# Shaping a minibinder for an archaeal HIT family protein

The starting design is a 65-residue minibinder that rests two helices and their connecting loop against a HIT family protein from Archaea.

Target: MEDCVFCKIIKGEIPSTKVYEDEFCFAFLDIEPVNVGHILVIPKKHVETIDKMTKEDLCNLNEGILKVSKGILKIADGLNVMQNNRWIAGQEVSHVHFHLIPRYEGDGYKFNWVRDEGVTEEENKEFLEKFGKFIS

Starting design: SRQRGLEIQRLFLAFRRLMREKFRRDFSASEQGSFYRIAEAAYDYFGGDVERAEAFLADLVASLR

Structure prediction before any mutation:
Amino acid sequence: MEDCVFCKIIKGEIPSTKVYEDEFCFAFLDIEPVNVGHILVIPKKHVETIDKMTKEDLCNLNEGILKVSKGILKIADGLNVMQNNRWIAGQEVSHVHFHLIPRYEGDGYKFNWVRDEGVTEEENKEFLEKFGKFIS
Amino acid sequence: SRQRGLEIQRLFLAFRRLMREKFRRDFSASEQGSFYRIAEAAYDYFGGDVERAEAFLADLVASLR
């Protein structure tokens, strides 16, 4: 996509530190890393959110993610793999990108999950009724 | 240059975060491309002074409807 910042990075029009590339995937260092080795893995095809990927595109992307993950886990103590969809979930660029975040003992990074203890049986039933209409 | 490109990308992300906080909606790829061009223009206008460019972008966002 001509105006997409990540598409321009893939084309070399905007500089990046490339760490992996194949026919379908491009991987480069995040410029605002959580930890040393924080990598973004993206499809070369412009797709904005994960629900708009085809099975084939997702499979090809996952092969790239696997290769990069194997490399990271030879160095780091752990790895978080995270993909955000839409602004509410923290997606900053509207092009699918997987954060591969190396973790190290004592790195101080914590996921701050606030559990909603008020989720009711009725709310679950309502969600499942709606969800069932779309998943079948 | 590589340094110029990295500094502009950082300005773009900072600008985009402010826009996200203010408007609380998804922006299209085209809109985000425009944010990048605005960040680049601010960077060049201030002669590569990242701090001045960032302050300008923050003021710009604050002035938007």
């Amino acid at each position: 996509m001509e105006d997409c910042v990540f598409c321009k990075i893939i084309k070399g029009e905007i500089p990046s530190t490339k760490v992996y590339e194949d026919e379908f995937c491009f991987a480069f260092l995040d410029i605002e890393p959580v930890n040393v080795g924080h990598i973004l893995v993206i499809p070369k095809k412009h797709v904005e959110t994960i629900d708009k990927m085809t099975k084939e595109d997702l499979c090809n992307l996952n092969e790239g993610i696997l290769k990069v993950s194997k490399g990271i886990l030879k160095i780091a103590d752990g790895l978080n793999v995270m993909q955000n969809n839409r602004w509410i979930a923290g997606q900053e660029v509207s092009h699918v990108h997987f954060h591969l975040i190396p973790r190290y003992e004592g790195d101080g990074y914590k996921f701050n999950w606030v559990r909603d203890e008020g989720v009711t049986e009725e709310e679950n039933k309502e969600f499942l009724e709606k969800f069932g209409k779309f998943i079948s | 240059s590589r340094q110029r490109g990295l500094e502009i990308q950082r300005l773009f992300l900072a600008f985009r975060r402010l826009m996200r906080e203010k408007f609380r909606r998804d922006f299209s790829a085209s809109e985000q491309g425009s944010f990048y061009r605005i960040a680049e223009a601010a960077y060049d206008y201030f002669g590569g002074d990242v701090e001045r460019a960032e302050a300008f972008l923050a003021d710009l966002v604050a002035s938007l409807r």

The binder's first helix runs past the target's Ile14, Pro15, Ile31, Glu32 and Glu92. Its loop meets target Trp87, and its second helix lies against the target's N-terminal residues. All structures and binding changes here are computed, not measured. Each trial mutates the parent, meaning the best design so far.

## Phenylalanine in place of Leu6

Q: Leu6, in the binder's first helix, only grazes target Pro15 and Ile31. Does phenylalanine raise predicted binding?

A: It does, greatly, and this becomes the parent. The ring settles against target Pro15, Ser16 and Ile31, probably filling space that leucine leaves open.

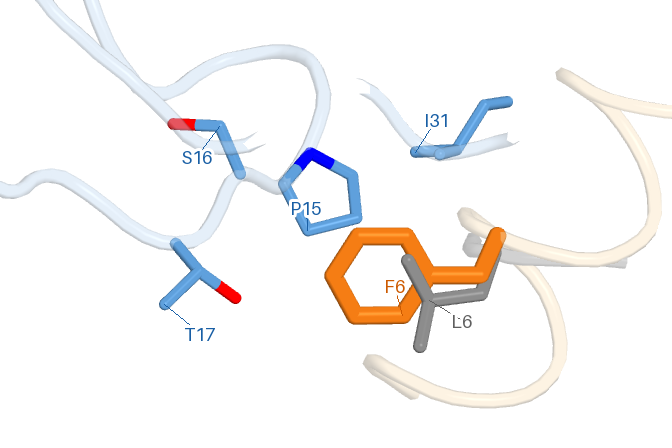
Phenylalanine (orange) in place of Leu6 (gray), with target Pro15, Ser16, Thr17 and Ile31 (blue). Throughout, dashed lines are the polar contacts of just the one model drawn; the text follows the consensus of the predictions, so the two can differ.

## Tyrosine in place of Phe12

Q: Consider tyrosine in place of the first helix's Phe12, which rests on target Val5. Does it raise, lower or preserve modelled binding?

A: It lowers it. Tyrosine still reaches Val5, but polar contacts elsewhere rearrange. Its hydroxyl may suit this nonpolar spot poorly.

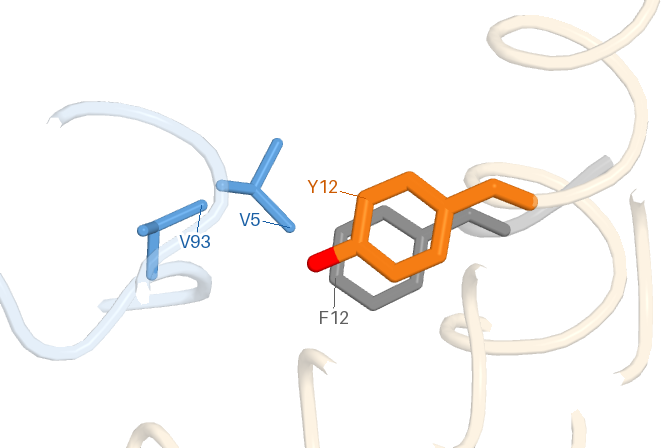
Tyrosine in place of Phe12, with target Val5 and Val93.

## Lysine in place of Phe6, methionine in place of Phe12

Q: Binder Phe6 covers target Pro15, Ser16 and Ile31, while Phe12 meets target Val5. Are these mutations predicted to make the binder stick better?

A: No, far worse, and no reliable pose emerges. Losing aromatic packing could be why, but this trial cannot separate the mutations.

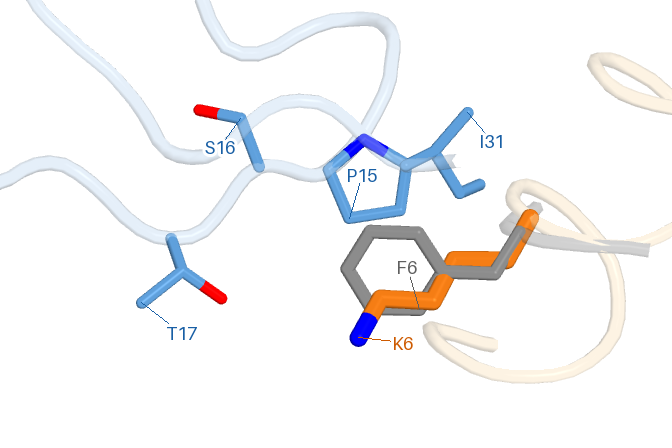
Lysine in place of Phe6, with target Pro15, Ser16 and Ile31.

## Tyrosine in place of Phe6, leucine in place of Phe27

Q: Binder Phe6 sits on that same patch, and the loop's Phe27 hydrogen-bonds through its backbone to target Ser94. Good idea or bad?

A: Bad idea; predicted binding plummets. The binder cannot be placed with confidence, leaving no contacts to explain which mutation matters.

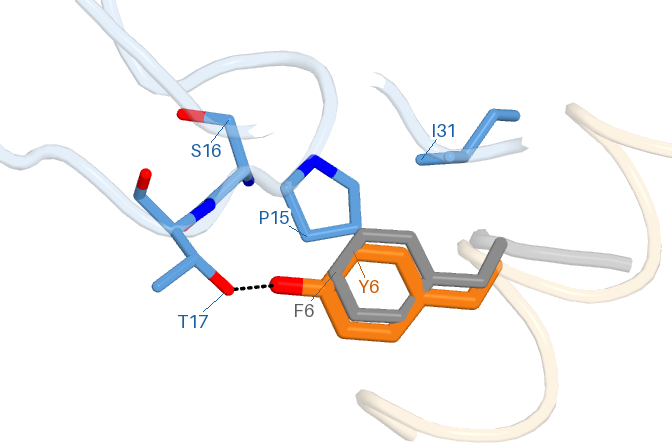
Tyrosine in place of Phe6, with target Pro15, Ser16 and Ile31.

## Glutamine in place of Arg20, alanine in place of Ser34

Q: The first helix's Arg20 lies against target Trp87 and hydrogen-bonds to its backbone. The second helix's Ser34 makes no consistent contact. Does this pair raise predicted binding?

A: It does, and both mutations carry forward. Gln20 keeps the packing without the hydrogen bond, and Ala34 stays off the target. Binder Gln32 gains contacts with target Val93 and the Glu92 backbone. The fit may be closer, though neither mutation earns the credit alone.

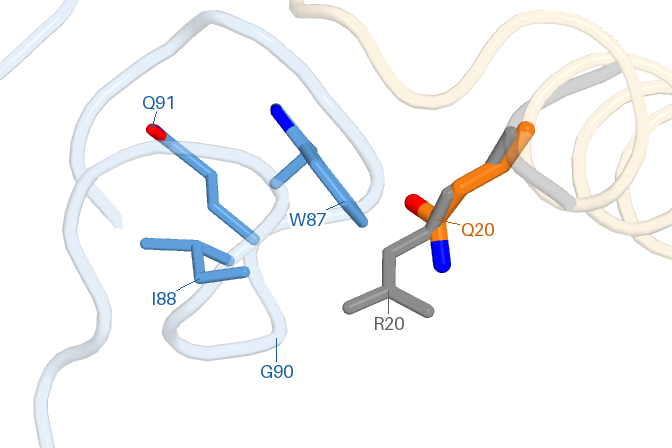
Glutamine in place of Arg20, with target Trp87, Ile88, Gly90 and Gln91.

## Asparagine in place of Arg25, isoleucine in place of Arg37

Q: The binder loop's Arg25 brushes target Trp87. The second helix's Arg37 forms a salt bridge with target Asp3, near the like-charged Lys8. Do these mutations raise, lower or preserve modelled binding?

A: They lower it sharply, leaving no dependable pose. Losing the salt bridge is a plausible cause, untested on its own.

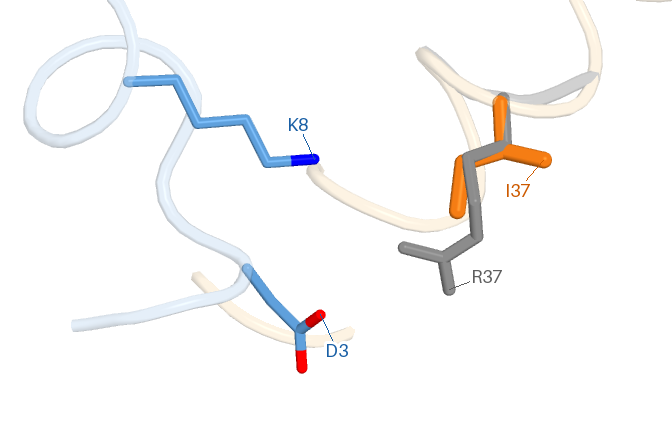
Isoleucine in place of Arg37, overlaid on the earlier pose, with target Asp3 and Lys8.

## Asparagine in place of Arg16

Q: The first helix's Arg16 leans on target Glu92 and hydrogen-bonds to the Gln91 and Glu92 backbone. Would you expect asparagine to stick better?

A: Yes, predicted binding improves, giving a new parent. Asn16 keeps the Glu92 backbone bond, while binder Gln20 leaves Trp87 to bond with that same stretch of backbone. The shorter side chain may make room for it.

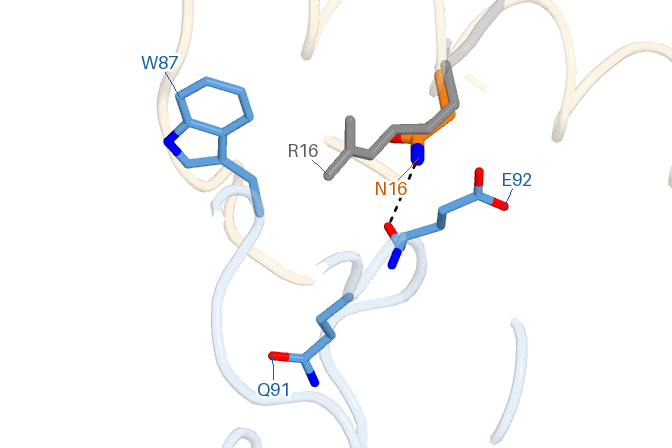
Asparagine in place of Arg16, with target Trp87, Gln91 and Glu92.

## Methionine in place of Phe12

Q: Methionine alone, where binder Phe12 meets target Val5: good idea or bad?

A: Neither, really. Computed binding holds steady, and the parent stays. Methionine also rests on Val5, so a nonpolar side chain seems sufficient. This points toward Lys6 in the earlier paired loss, although that parent differed.

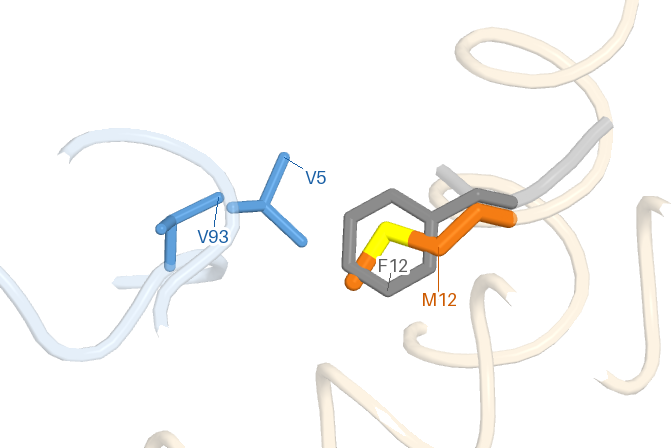
Methionine in place of Phe12, with target Val5 and Val93.

## Threonine in place of Gln20, histidine in place of Ser30

Q: Binder Gln20 bonds to the target backbone at Gln91 and Glu92, and the second helix's Ser30 skims target Met1 and Asp3. Does this pair raise predicted binding?

A: It doesn't; binding is flat, and neither is kept. Thr20 trades the backbone bonds for packing against target Trp87, while His30 touches and hydrogen-bonds to Asp3. Gains and losses may cancel.

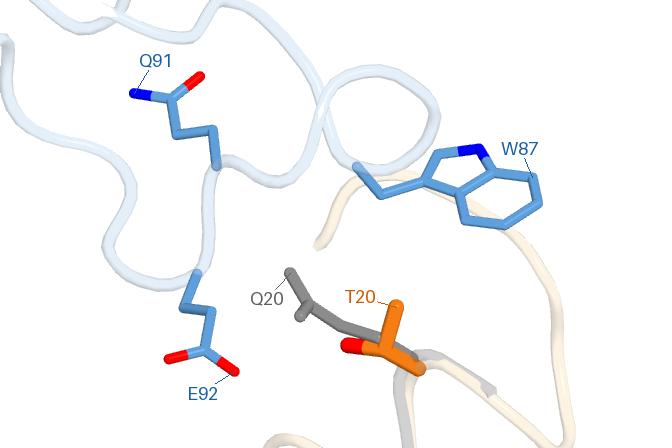
Threonine in place of Gln20, with target Trp87, Gln91 and Glu92.

## Leucine in place of Arg24, aspartate in place of Phe27

Q: In the binder's loop, Arg24 lies against target Trp87 and bonds to it through its own backbone, as Phe27 does to target Ser94. Does modelled binding rise, fall or hold?

A: It falls. Both new residues keep those contacts, so the contacts don't explain the loss.

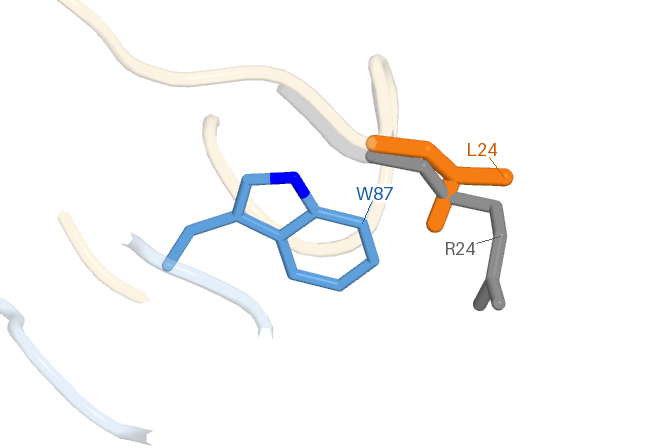
Leucine in place of Arg24, with target Trp87.

## Isoleucine in place of Gln9, aspartate in place of Arg10

Q: Both first-helix residues touch target Ile31, and Gln9 also meets target Ile14 and hydrogen-bonds to the Pro15 backbone. In your view, will this variant stick better?

A: No, predicted binding is far worse, with no trustworthy pose. Isoleucine's side chain cannot hydrogen-bond, and aspartate brings negative charge near target Glu32. Either could contribute.

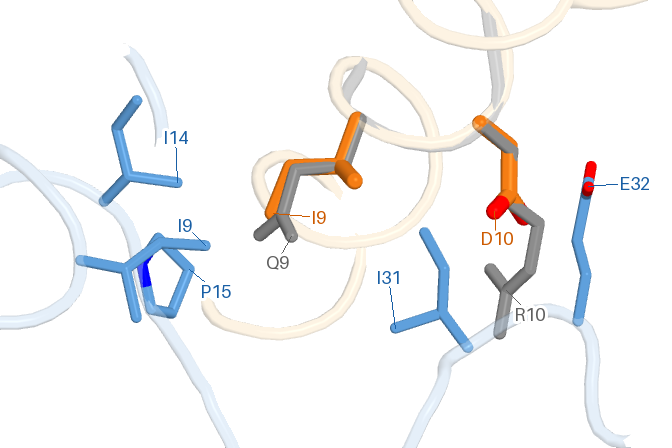
Isoleucine in place of Gln9 and aspartate in place of Arg10, overlaid on the earlier pose, with target Ile14, Pro15, Ile31 and Glu32.

## Glutamate in place of Gln20

Q: Glutamate where binder Gln20 bonds to the backbone of target Gln91 and Glu92: good idea or bad?

A: Bad idea; computed binding drops steeply. Glu20 makes no lasting contact, and the binder's loop loses part of its hold on target Trp87. Glutamate cannot donate hydrogen bonds as glutamine does, and Glu92 probably repels it.

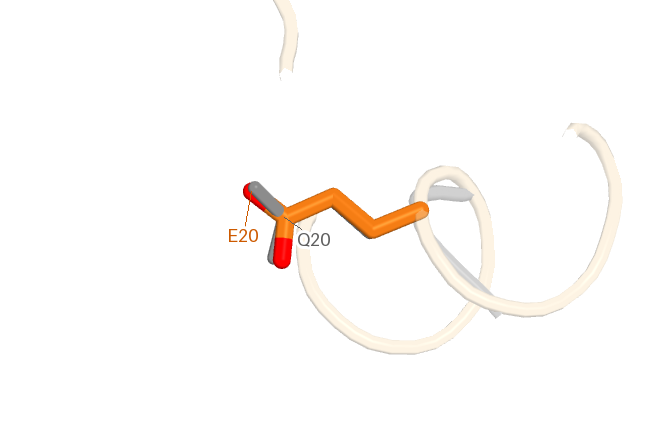
Glutamate in place of Gln20, with the old binder overlaid on the new pose and no target residue near enough to draw.

## Histidine in place of Arg10

Q: Binder Arg10 rests against target Ile31. Does histidine raise predicted binding?

A: It doesn't; binding is flat, and the parent stays. Histidine meets Ile31 too, suggesting that arginine's charge is dispensable here.

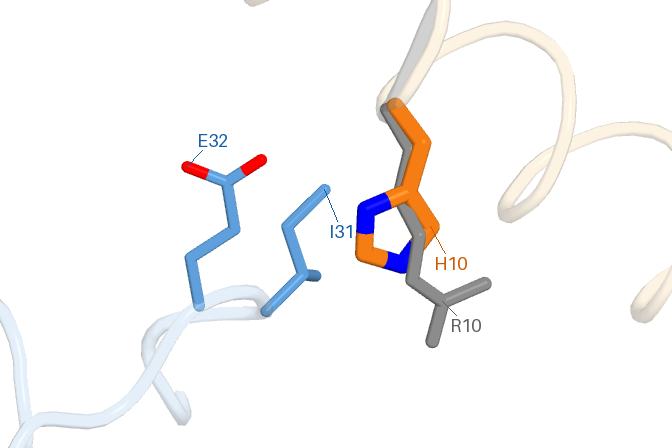
Histidine in place of Arg10, with target Ile31 and Glu32.

## Histidine in place of Leu13

Q: Consider histidine where the first helix's Leu13 leans on target Glu32. Does it raise, lower or preserve modelled binding?

A: It preserves it, and is not adopted. Histidine only grazes target Ile31, Glu32, Glu92 and Val93, so leucine's packing probably contributes little.

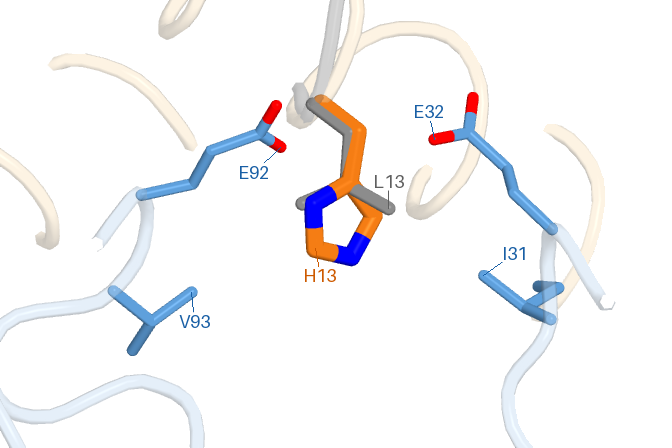
Histidine in place of Leu13, with target Ile31, Glu32, Glu92 and Val93.

## Valine in place of Arg24, isoleucine in place of Gln32

Q: Binder Arg24 holds target Trp87, and the second helix's Gln32 hydrogen-bonds to the target backbone at Glu92 and Ser94. Do these nonpolar replacements stick better?

A: No, predicted binding worsens. Val24 touches Trp87 and Ile32 touches target Val93, but both positions lose their hydrogen bonds, and binder Gln20 loses its bond to Gln91. Packing apparently fails to compensate.

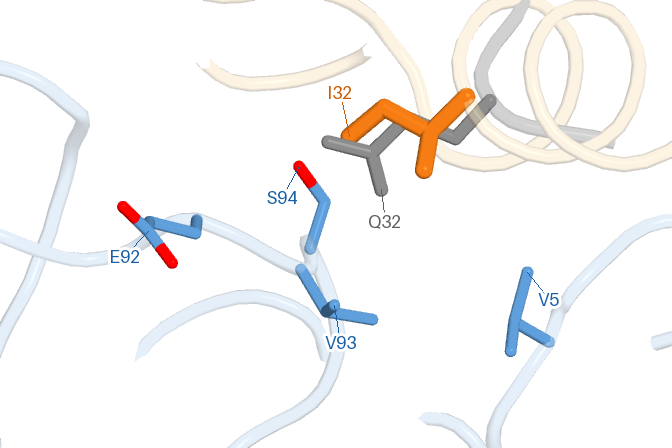
Isoleucine in place of Gln32, with target Val5, Glu92, Val93 and Ser94.

## Alanine in place of Ser30

Q: Alanine where binder Ser30 skims target Met1 and Asp3: good idea or bad?

A: Neither. Expected binding holds steady, and the parent stays. Alanine touches them just as lightly, so the hydroxyl seems unnecessary.

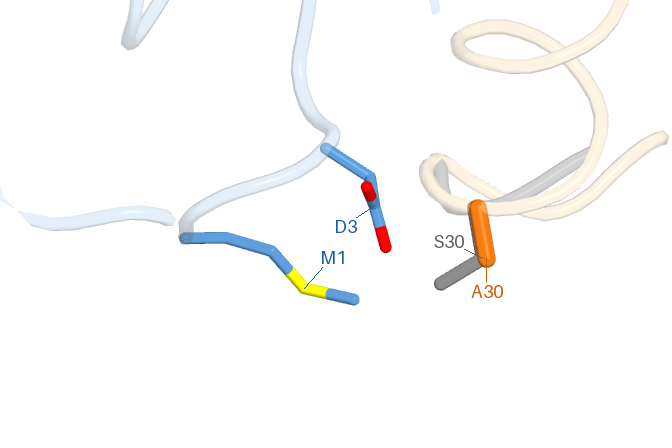
Alanine in place of Ser30, with target Met1 and Asp3.

## What this target wants

The best design carries Phe6, Asn16, Gln20 and Ala34, and is predicted to bind far better than the start.

Final design: SRQRGFEIQRLFLAFNRLMQEKFRRDFSASEQGAFYRIAEAAYDYFGGDVERAEAFLADLVASLR

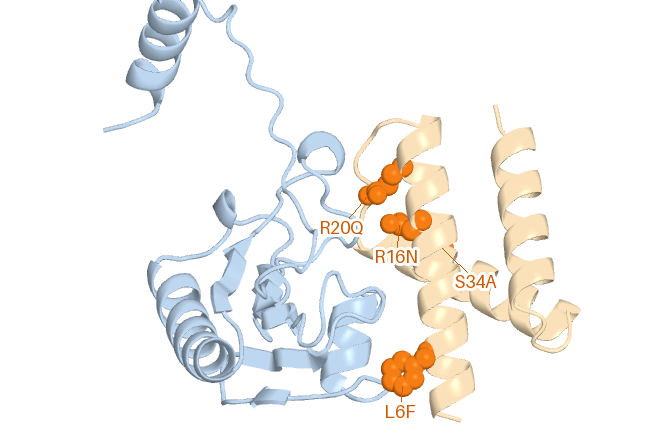
The final complex, with the target pale blue, the binder pale orange and the mutated side chains as orange spheres.

The predictions favor phenylalanine at binder position 6, against target Pro15, Ser16 and Ile31, and a nonpolar side chain at 12, against target Val5. They also favor neutral amides at 16, 20 and 32, which hydrogen-bond to the target backbone around Glu92. Positions 10, 13 and 30 appear more forgiving.

The best design retains Gln9's bond to target Pro15, the loop's hold on target Trp87, and salt bridges from Arg17 to target Glu32 and Glu92 and from Arg37 to target Asp3, though no trial isolates these.

The predictions argue against glutamate at 20 and tyrosine at 12. Less certainly, because the mutations come in pairs, they disfavor lysine or tyrosine at 6 and replacing Gln9, Arg24, Phe27, Gln32 or Arg37.